Interviewer: Which surface does this nanobody cover on its target, the dephospho-CoA kinase/protein folding accessory domain-containing protein from Enterobacteriaceae? These are the sequences.

Target: MRILTVVDYDEMWPTLFENERTLLQMTLGKVISRIHHIGSTSVPGLSAKPVIDILIEVANLEELDSLNQAMEGVGYTVRGENGILNRRYFTKGGNQRSHHIHAFATGDAQIIKHLAFRDYPY

Starting nanobody: QVQLVESGGGSVQAGGSLRLSCAASGSTSSILRMGWFRQAPGKEREGVAALHTKDGSTYYANSVKGRFTVSLDNAKNTVYLQMNSLKPEDTALYYCAALVRIGYSGGYPQLYLYWGQGTQVTVSA

The predicted pose of the binder on its target:
């Protein structure tokens, strides 16, 4: 059972994202074209469930798929599309989720949707 | 298959230096990247530094930039981590990792990330 409650904004959330950005860049390398902190923890001052949501833009989803074992090696569970066509979804932390990764090919409308939430949360 | 053997860990006082080594053996011609990760007790594993074998480009965690240098000896298939100006917060188990192309499927490379057993670095105040 996963139990995460909304907490006050934590000033460490940007640092946790940056640590994970570095880990992902080292793991995935040049497959990543862009990487964004998204979701409620990316909005300064906003109370949120303490999960670092990350959006990765890639040129080629199949190229990303070749790195699934490497993602497992750094603590992720590979979830595939998990209900959203042309997404690659990864989770870290099991029942104490710490990170979610949403990967899309460049140009996917889901990218704009996630960035709009971050930029206009209300 | 690739095997990774780390060495050079140990204890040092703050401000000191250590040099970690990671020797790769086995099917080493297909290594695409080598690098270092670390994990302190009670914390998640984090990336430290990495190097692309083809073009020599490097990546560093912000917390180690300017203090740590990653380098590669191609002739020995050995990656190094020179750690200077060490701080107590650098205390961790340091792992070498190598990303290897192990084959192809459907025209795409099949990649595998190999890990060493880790070497302990302890920095006392």
């Amino acid at each position: 059972m996963r139990i995460l409650t909304v907490v006050d904004y934590d000033e460490m959330w940007p640092t946790l994202f940056e640590n994970e950005r570095t880990l992902l860049q080292m793991t995935l390398g040049k497959v990543i074209s862009r990487i964004h902190h998204i979701g409620s923890t990316s909005v300064p001052g906003l109370s949120a469930k303490p999960v670092i949501d990350i959006l990765i833009e890639v040129a080629n989803l199949e190229e990303l798929d070749s790195l699934n074992q490497a993602m497992e090696g750094v603590g992720y569970t590979v979830r595939g599309e998990n209900g959203i066509l042309n997404r690659r979804y990864f989770t870290k932390g099991g029942n104490q989720r710490s990170h979610h990764i949403h990967a899309f090919a460049t140009g996917d409308a889901q990218i704009i949707k996630h960035l709009a939430f971050r930029d206009y949360p209300y | 298959q690739v095997q990774l053997v780390e060495s050079g860990g140990g204890s040092v006082q703050a401000g000191g230096s250590l040099r970690l080594s990671c020797a790769a053996s086995g099917s080493t011609s297909s290594i695409l990247r080598m690098g270092w990760f670390r994990q302190a007790p009670g914390k998640e594993r984090e990336g430290v530094a990495a190097l692309h074998t083809k073009d020599g480009s490097t990546y560093y965690a912000n917390s180690v930039k300017g203090r740590f240098t990653v380098s590669l000896d191609n002739a020995k298939n050995t990656v190094y981590l020179q750690m200077n100006s060490l701080k107590p917060e650098d205390t961790a188990l340091y792992y070498c990792a190598a990303l290897v192309r192990i084959g192809y499927s459907g025209g795409y490379p099949q990649l595998y990330l190999y890990w060493g057993q880790g070497t302990q670095v302890t920095v006392s105040a």

Designer: It mainly covers two helical stretches of the target, one around Met26 and Thr27, the other from Glu62 to Val74. The binder's CDR1 and CDR2 loops meet the first, CDR3 lies along the second, and framework residues touch both. Numbering is sequential along each chain, with no antibody scheme applied. Every structure and outcome here is a computer prediction, untested by experiment.

Interviewer: Each variant is compared with the baseline, the best design up to that point. What happens with the binder substitutions Arg33Ser and Tyr59Trp?

Designer: The variant ranks far worse. In the baseline, Arg33 in CDR1 hydrogen-bonds to the backbone of target Met26 and Thr27, and Tyr59 in CDR2 rests against Met26. Serine keeps the Met26 bond but not the one to Thr27, while tryptophan lies against target Arg21, Thr22 and Gln25 in a changed pose. Shorter reach or added bulk could be responsible.

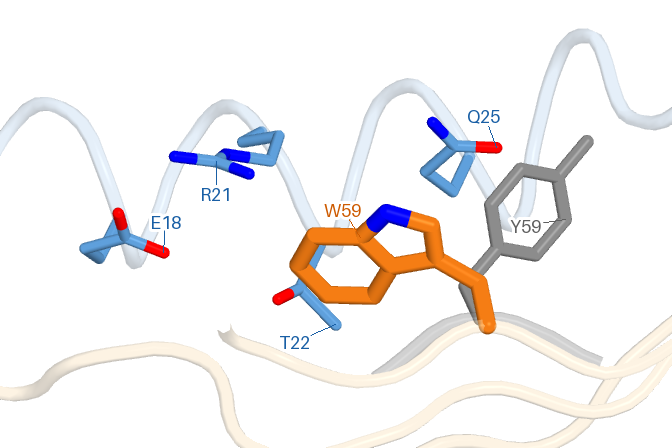
Tyr59Trp near target Glu18, Arg21, Thr22 and Gln25, with the old binder laid onto the new pose, the old side chain gray, the new one orange and target residues blue. Only one of the repeated predictions is pictured each time, with dashes for its possible hydrogen bonds; only those that persist from model to model count as bonds in the text.

Interviewer: What about Arg33Lys with Leu99Ile?

Designer: It ranks far worse, with no reliable binding pose predicted. Lysine keeps the charge but lacks arginine's broad group of hydrogen-bond donors, which may suit the target backbone here. Isoleucine also adds a branch near the backbone in CDR3, where Leu99 sits against target Leu67, so either change could matter.

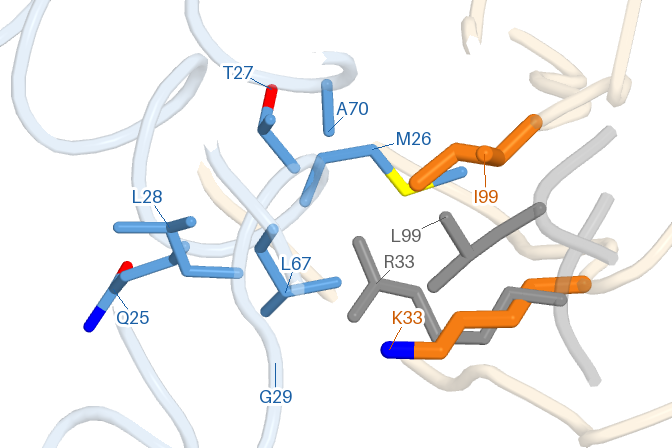
Arg33Lys and Leu99Ile with target Met26, Thr27, Leu67 and Ala70.

Interviewer: And Arg33Ile with Ala50Pro?

Designer: Again far worse, and the binder cannot be placed with confidence. Isoleucine's side chain cannot make arginine's hydrogen bonds. Ala50 in CDR2 nestles against target Met26, and proline may distort the backbone there. The starting design remains the baseline.

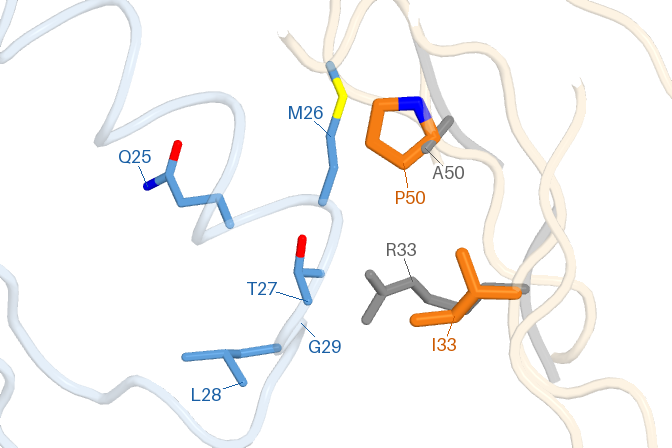
Arg33Ile and Ala50Pro near target Gln25 through Gly29, with the variant laid onto the earlier pose.

Interviewer: How do Leu99Thr and Gln110Lys, both in CDR3, fare?

Designer: They rank better and become the baseline. Thr99 gives up leucine's contact with target Leu67 and only grazes Met26 and Thr27. Lys110 brushes target Ser66 and Gln69, where glutamine had no lasting contact. Elsewhere, binder Glu46 gains a hydrogen bond to target Asn19, and binder Tyr108 gains one to Asn60. Binder Leu113 loses its hold on Gln69 and Ala70, and Trp115 its packing against Gly73. The benefit may come from this resettling, but neither substitution can be credited alone.

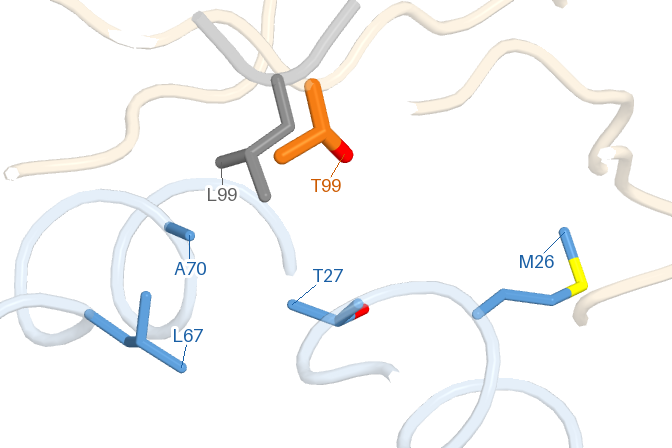
Leu99Thr with target Met26, Thr27, Leu67 and Ala70.

Interviewer: From that baseline, what do Leu111Tyr and Leu113Ser do?

Designer: The pair ranks far worse and yields no dependable pose. Binder Leu111 makes backbone-to-backbone hydrogen bonds with target Ser66 and Ala70 and lies against Leu67. Tyrosine may be too large to preserve that close fit. Serine also removes a nonpolar side chain that lightly touches target Ala70, Gly73 and Val74.

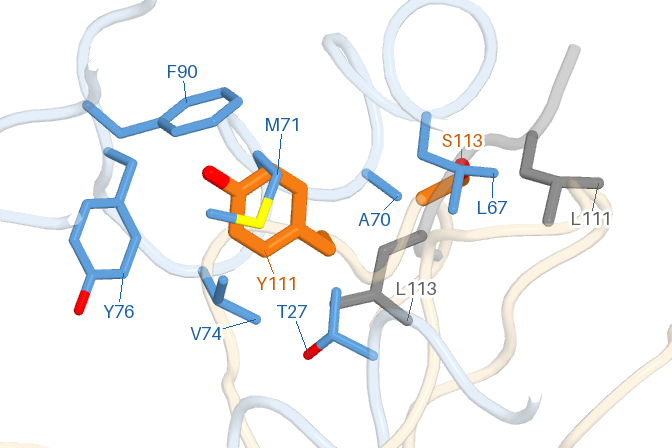
Leu111Tyr and Leu113Ser near target Thr27, Leu67, Ala70 and Val74, with the variant laid onto the earlier pose.

Interviewer: Take Lys110Gln with Tyr112Asp.

Designer: That ranks far worse too, without a trustworthy pose. Binder Lys110's light contacts go, along with the Tyr112 ring that rests on target Gln69. CDR3 also becomes more negative, which may be unfavorable near target Glu62, Glu63 and Asp65.

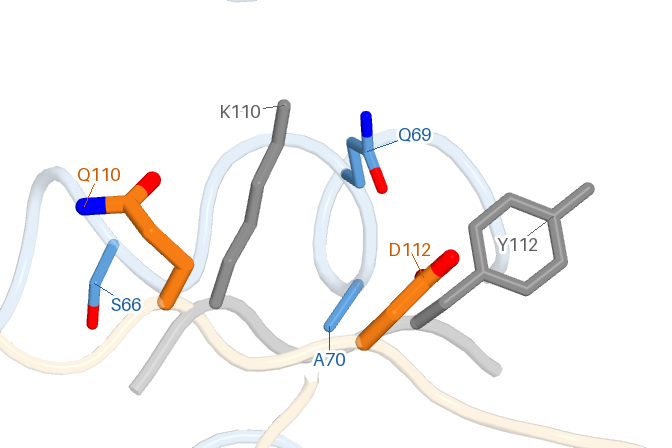
Lys110Gln and Tyr112Asp with target Ser66, Gln69 and Ala70.

Interviewer: What of Leu111Phe and Tyr112Asn?

Designer: Far worse is the ranking, and the pose is again uncertain. Phenylalanine is nonpolar like leucine, but its rigid ring may fit poorly against target Leu67. Asparagine offers Gln69 less surface than tyrosine does. Their effects cannot be separated.

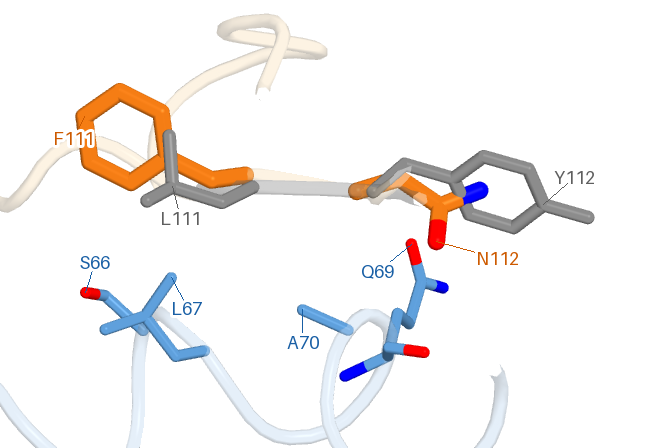
Leu111Phe and Tyr112Asn with target Ser66, Leu67, Gln69 and Ala70.

Interviewer: And Ser105Val with Pro109Ala, in the same loop?

Designer: This variant ranks far worse. Valine loses serine's faint contact with target Ser66, while alanine keeps proline's backbone hydrogen bond to that residue. However, binder Leu111 loses its backbone bonds to Ser66 and Ala70, and Trp115 loses its bond to the Gly73 backbone. New packing on target Lys30 and Val74 apparently fails to compensate. Proline's rigidity may help shape the loop, though valine could also disturb it.

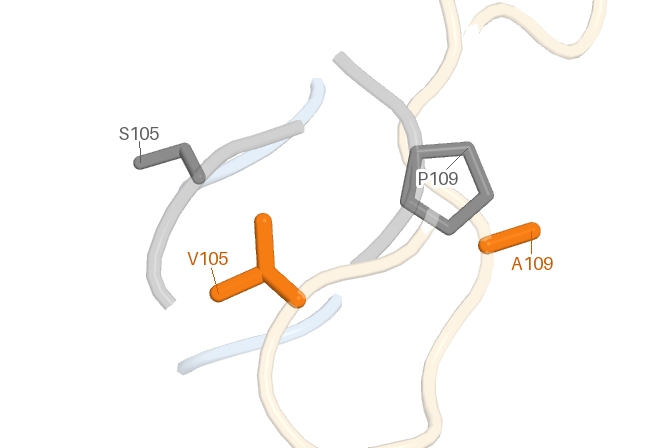
Pro109Ala and Ser105Val, with no target residue close enough to be drawn.

Interviewer: How about Leu111Ala with Leu113Phe?

Designer: It ranks far worse. Phe113 does settle against target Thr27, Ala70 and Val74, but Ala111 only skims the helix, without leucine's backbone bonds or packing on Leu67. The bond from binder Glu46 to target Asn19 also disappears. With larger and smaller replacements both faring badly, I infer that leucine's size suits position 111, although each came with another substitution.

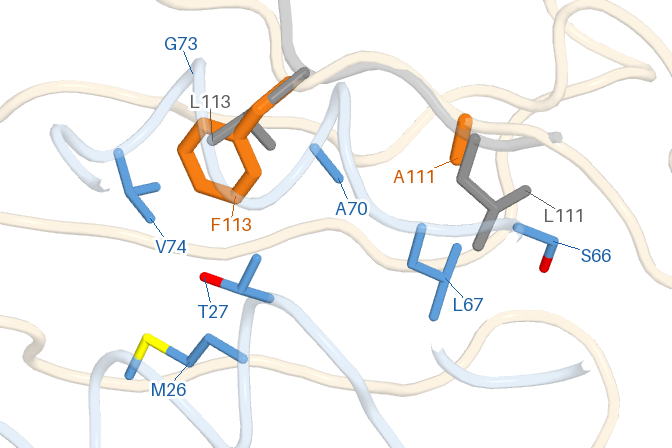
Leu111Ala and Leu113Phe with target Thr27, Ser66, Leu67, Ala70 and Val74.

Interviewer: What comes of Ser105Tyr and Tyr112Lys?

Designer: The variant ranks better and takes over as the baseline. Where serine hardly reaches target Ser66, Tyr105 spreads over Glu62, Asp65 and Ser66. Lys112 trades tyrosine's packing on Gln69 for glancing contacts with Gln69 and Ala70, and binder Leu113 regains its seat on Ala70. Wider coverage of the helix and more positive charge near an acidic patch are both plausible reasons. Evidently position 112 need not be aromatic.

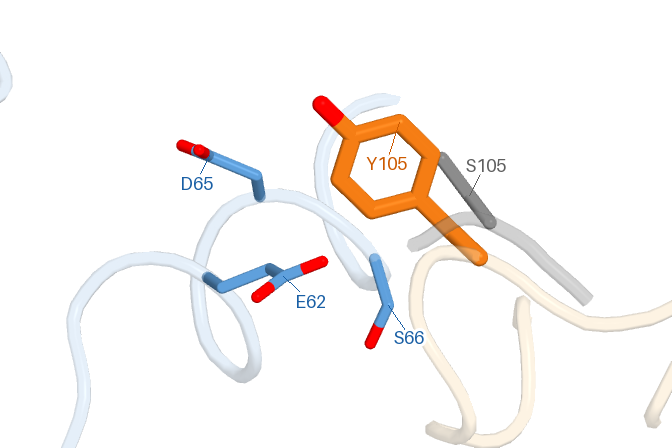
Ser105Tyr with target Glu62, Asp65 and Ser66.

Interviewer: With those carried forward, what about Ile102Val and Tyr105Leu?

Designer: They rank about level, so the baseline stays. Val102 in CDR3 grazes target Gln69 just as isoleucine does, and Leu105 covers the same residues as tyrosine. Binder Lys110 gains packing on target Ser66, while binder Glu44 comes near the like-charged target Glu20. This suggests that position 105 can manage with bulk and no ring.

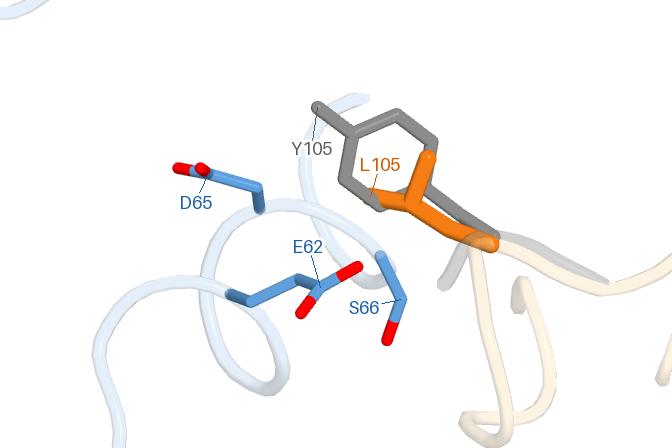
Tyr105Leu with target Glu62, Asp65 and Ser66.

Interviewer: In CDR2, what do Lys54Ser and Ser57Asp give?

Designer: A variant that ranks worse. Neither original residue holds a lasting target contact, nor does Ser54. Asp57 forms a salt bridge with target Lys30, as does binder Asp55, but Tyr59 comes off target Met26. Exposed salt bridges compete with water and may be worth less than that packing.

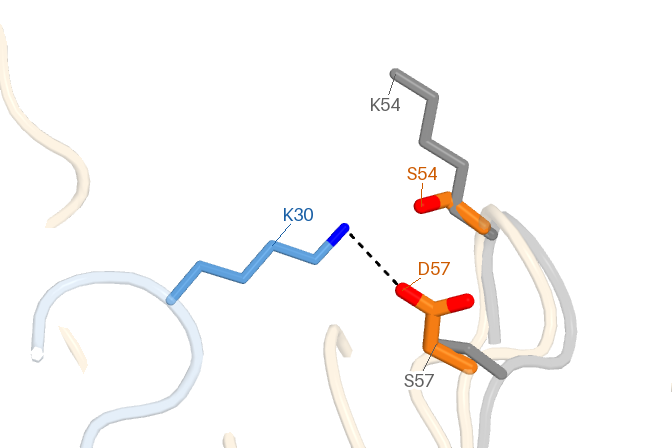
Ser57Asp and Lys54Ser with target Lys30.

Interviewer: And Tyr105Asn with Tyr108Asn?

Designer: Together they rank far worse. Asn105 retains only a trace of contact with target Ser66. Binder Tyr108 hydrogen-bonds to Asn60 in a target loop and lies over Asn60, Glu62 and Glu63, whereas asparagine reaches only Glu63. Polar though this patch is, short polar side chains seem to cover too little of it.

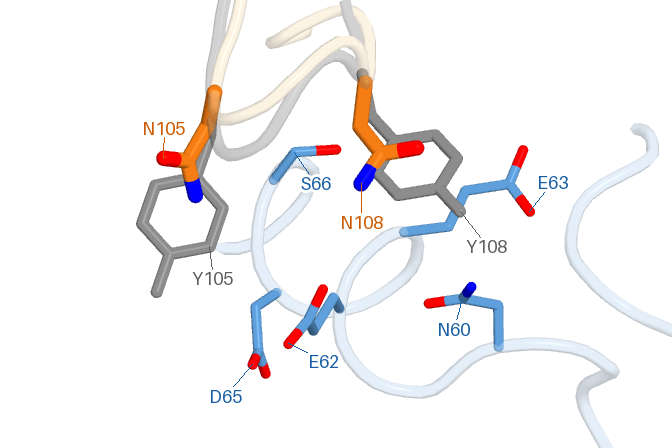
Tyr108Asn and Tyr105Asn with target Asn60, Glu62, Glu63, Asp65 and Ser66.

Interviewer: What about Leu32Tyr with Thr99Leu?

Designer: The ranking is essentially unchanged, and the baseline stands. Position 32 in CDR1 has no stable target contact with either side chain. Thr99 has none in this baseline, and the restored leucine just brushes target Thr27 and Ala70. Binder Leu113 shifts from Ala70 to Gly73. Threonine therefore looks dispensable in this setting.

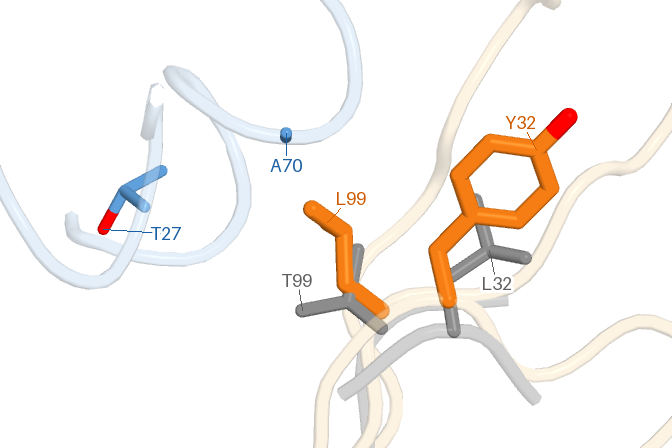
Thr99Leu and Leu32Tyr with target Thr27 and Ala70.

Interviewer: And Leu32Tyr paired with Ser57Asp?

Designer: It ranks about the same, so neither is kept. Tyr32 again makes no lasting contact, Asp57 only grazes target Lys30, and binder Leu113 makes the same shift. Aspartate seems tolerated, which casts some suspicion on Lys54Ser in the earlier pairing, though the contacts at position 54 offer no explanation.

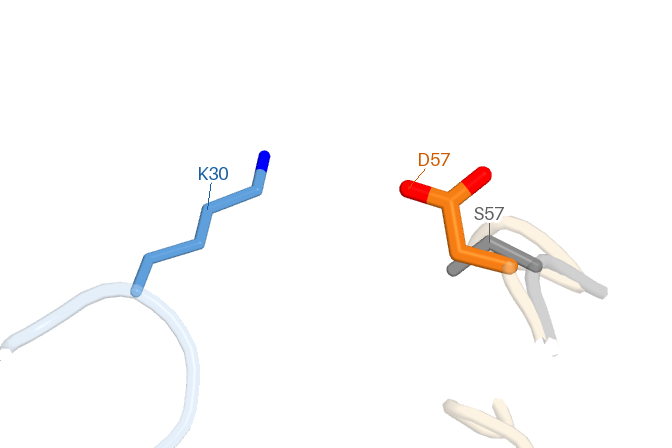
Ser57Asp with target Lys30.

Interviewer: How do Tyr105Leu and Gly106Gln fare?

Designer: They rank far worse. Binder Tyr105 covers target Glu62, Asp65 and Ser66, and Gly106 skims Glu62, but neither replacement keeps a stable contact. Farther away, binder Arg33 loses its bond to Thr27 and Tyr59 leaves Met26. Since Leu105 is tolerated alongside Val102, the likelier cause is losing glycine, which permits loop shapes that glutamine resists.

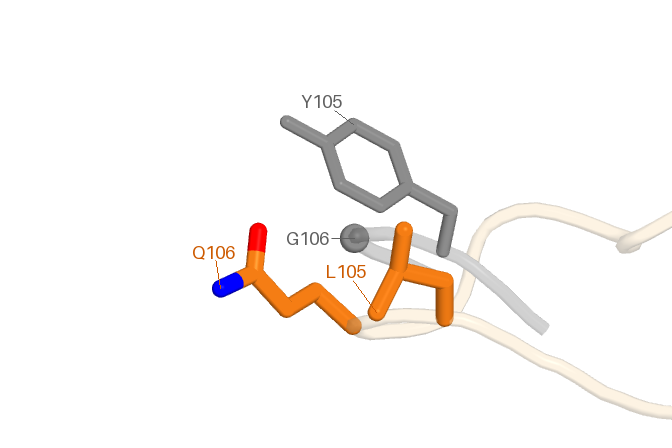
Tyr105Leu and Gly106Gln, with the old binder laid onto the new pose and no target residue close enough to be drawn.

Interviewer: Which design is best overall?

Designer: The one carrying Leu99Thr, Ser105Tyr, Gln110Lys and Tyr112Lys. It ranks far better than the start, and its interface is predicted with confidence.

Final nanobody: QVQLVESGGGSVQAGGSLRLSCAASGSTSSILRMGWFRQAPGKEREGVAALHTKDGSTYYANSVKGRFTVSLDNAKNTVYLQMNSLKPEDTALYYCAATVRIGYYGGYPKLKLYWGQGTQVTVSA

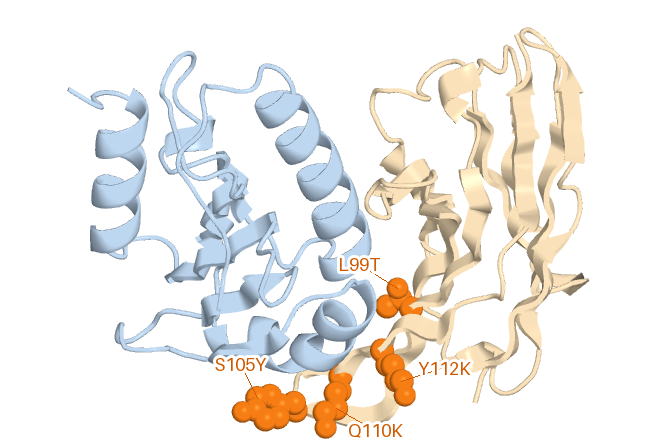
The whole final complex, with the target pale blue, the binder pale orange and side chains that differ from the start shown as orange spheres.

Interviewer: What does this target want from a binder?

Designer: The predictions favor a grip on both helical stretches. On the first, binder Arg33 supplies long-reaching hydrogen-bond donors to the backbone of target Met26 and Thr27. Binder Phe37, the small Ala50 and Tyr59 surround Met26 with nonpolar surface, and Glu46 bonds to target Asn19.

On the second, they favor a bulky side chain, tyrosine or leucine, at binder position 105, and Tyr108 reaching across to target Asn60. Binder Leu111 fits against Leu67 with its backbone bonded to Ser66 and Ala70, while Leu113 and Trp115 cover Ala70 and Gly73. Gly106 and Pro109 probably preserve the loop's shape, and lysines are accepted at 110 and 112.

They disfavor replacing Arg33, resizing Leu111, shrinking 105 and 108 together, making CDR3 more negative, or gaining salt bridges to target Lys30 at the expense of Met26 packing. Because every variant pairs substitutions, these preferences for individual positions remain inferences.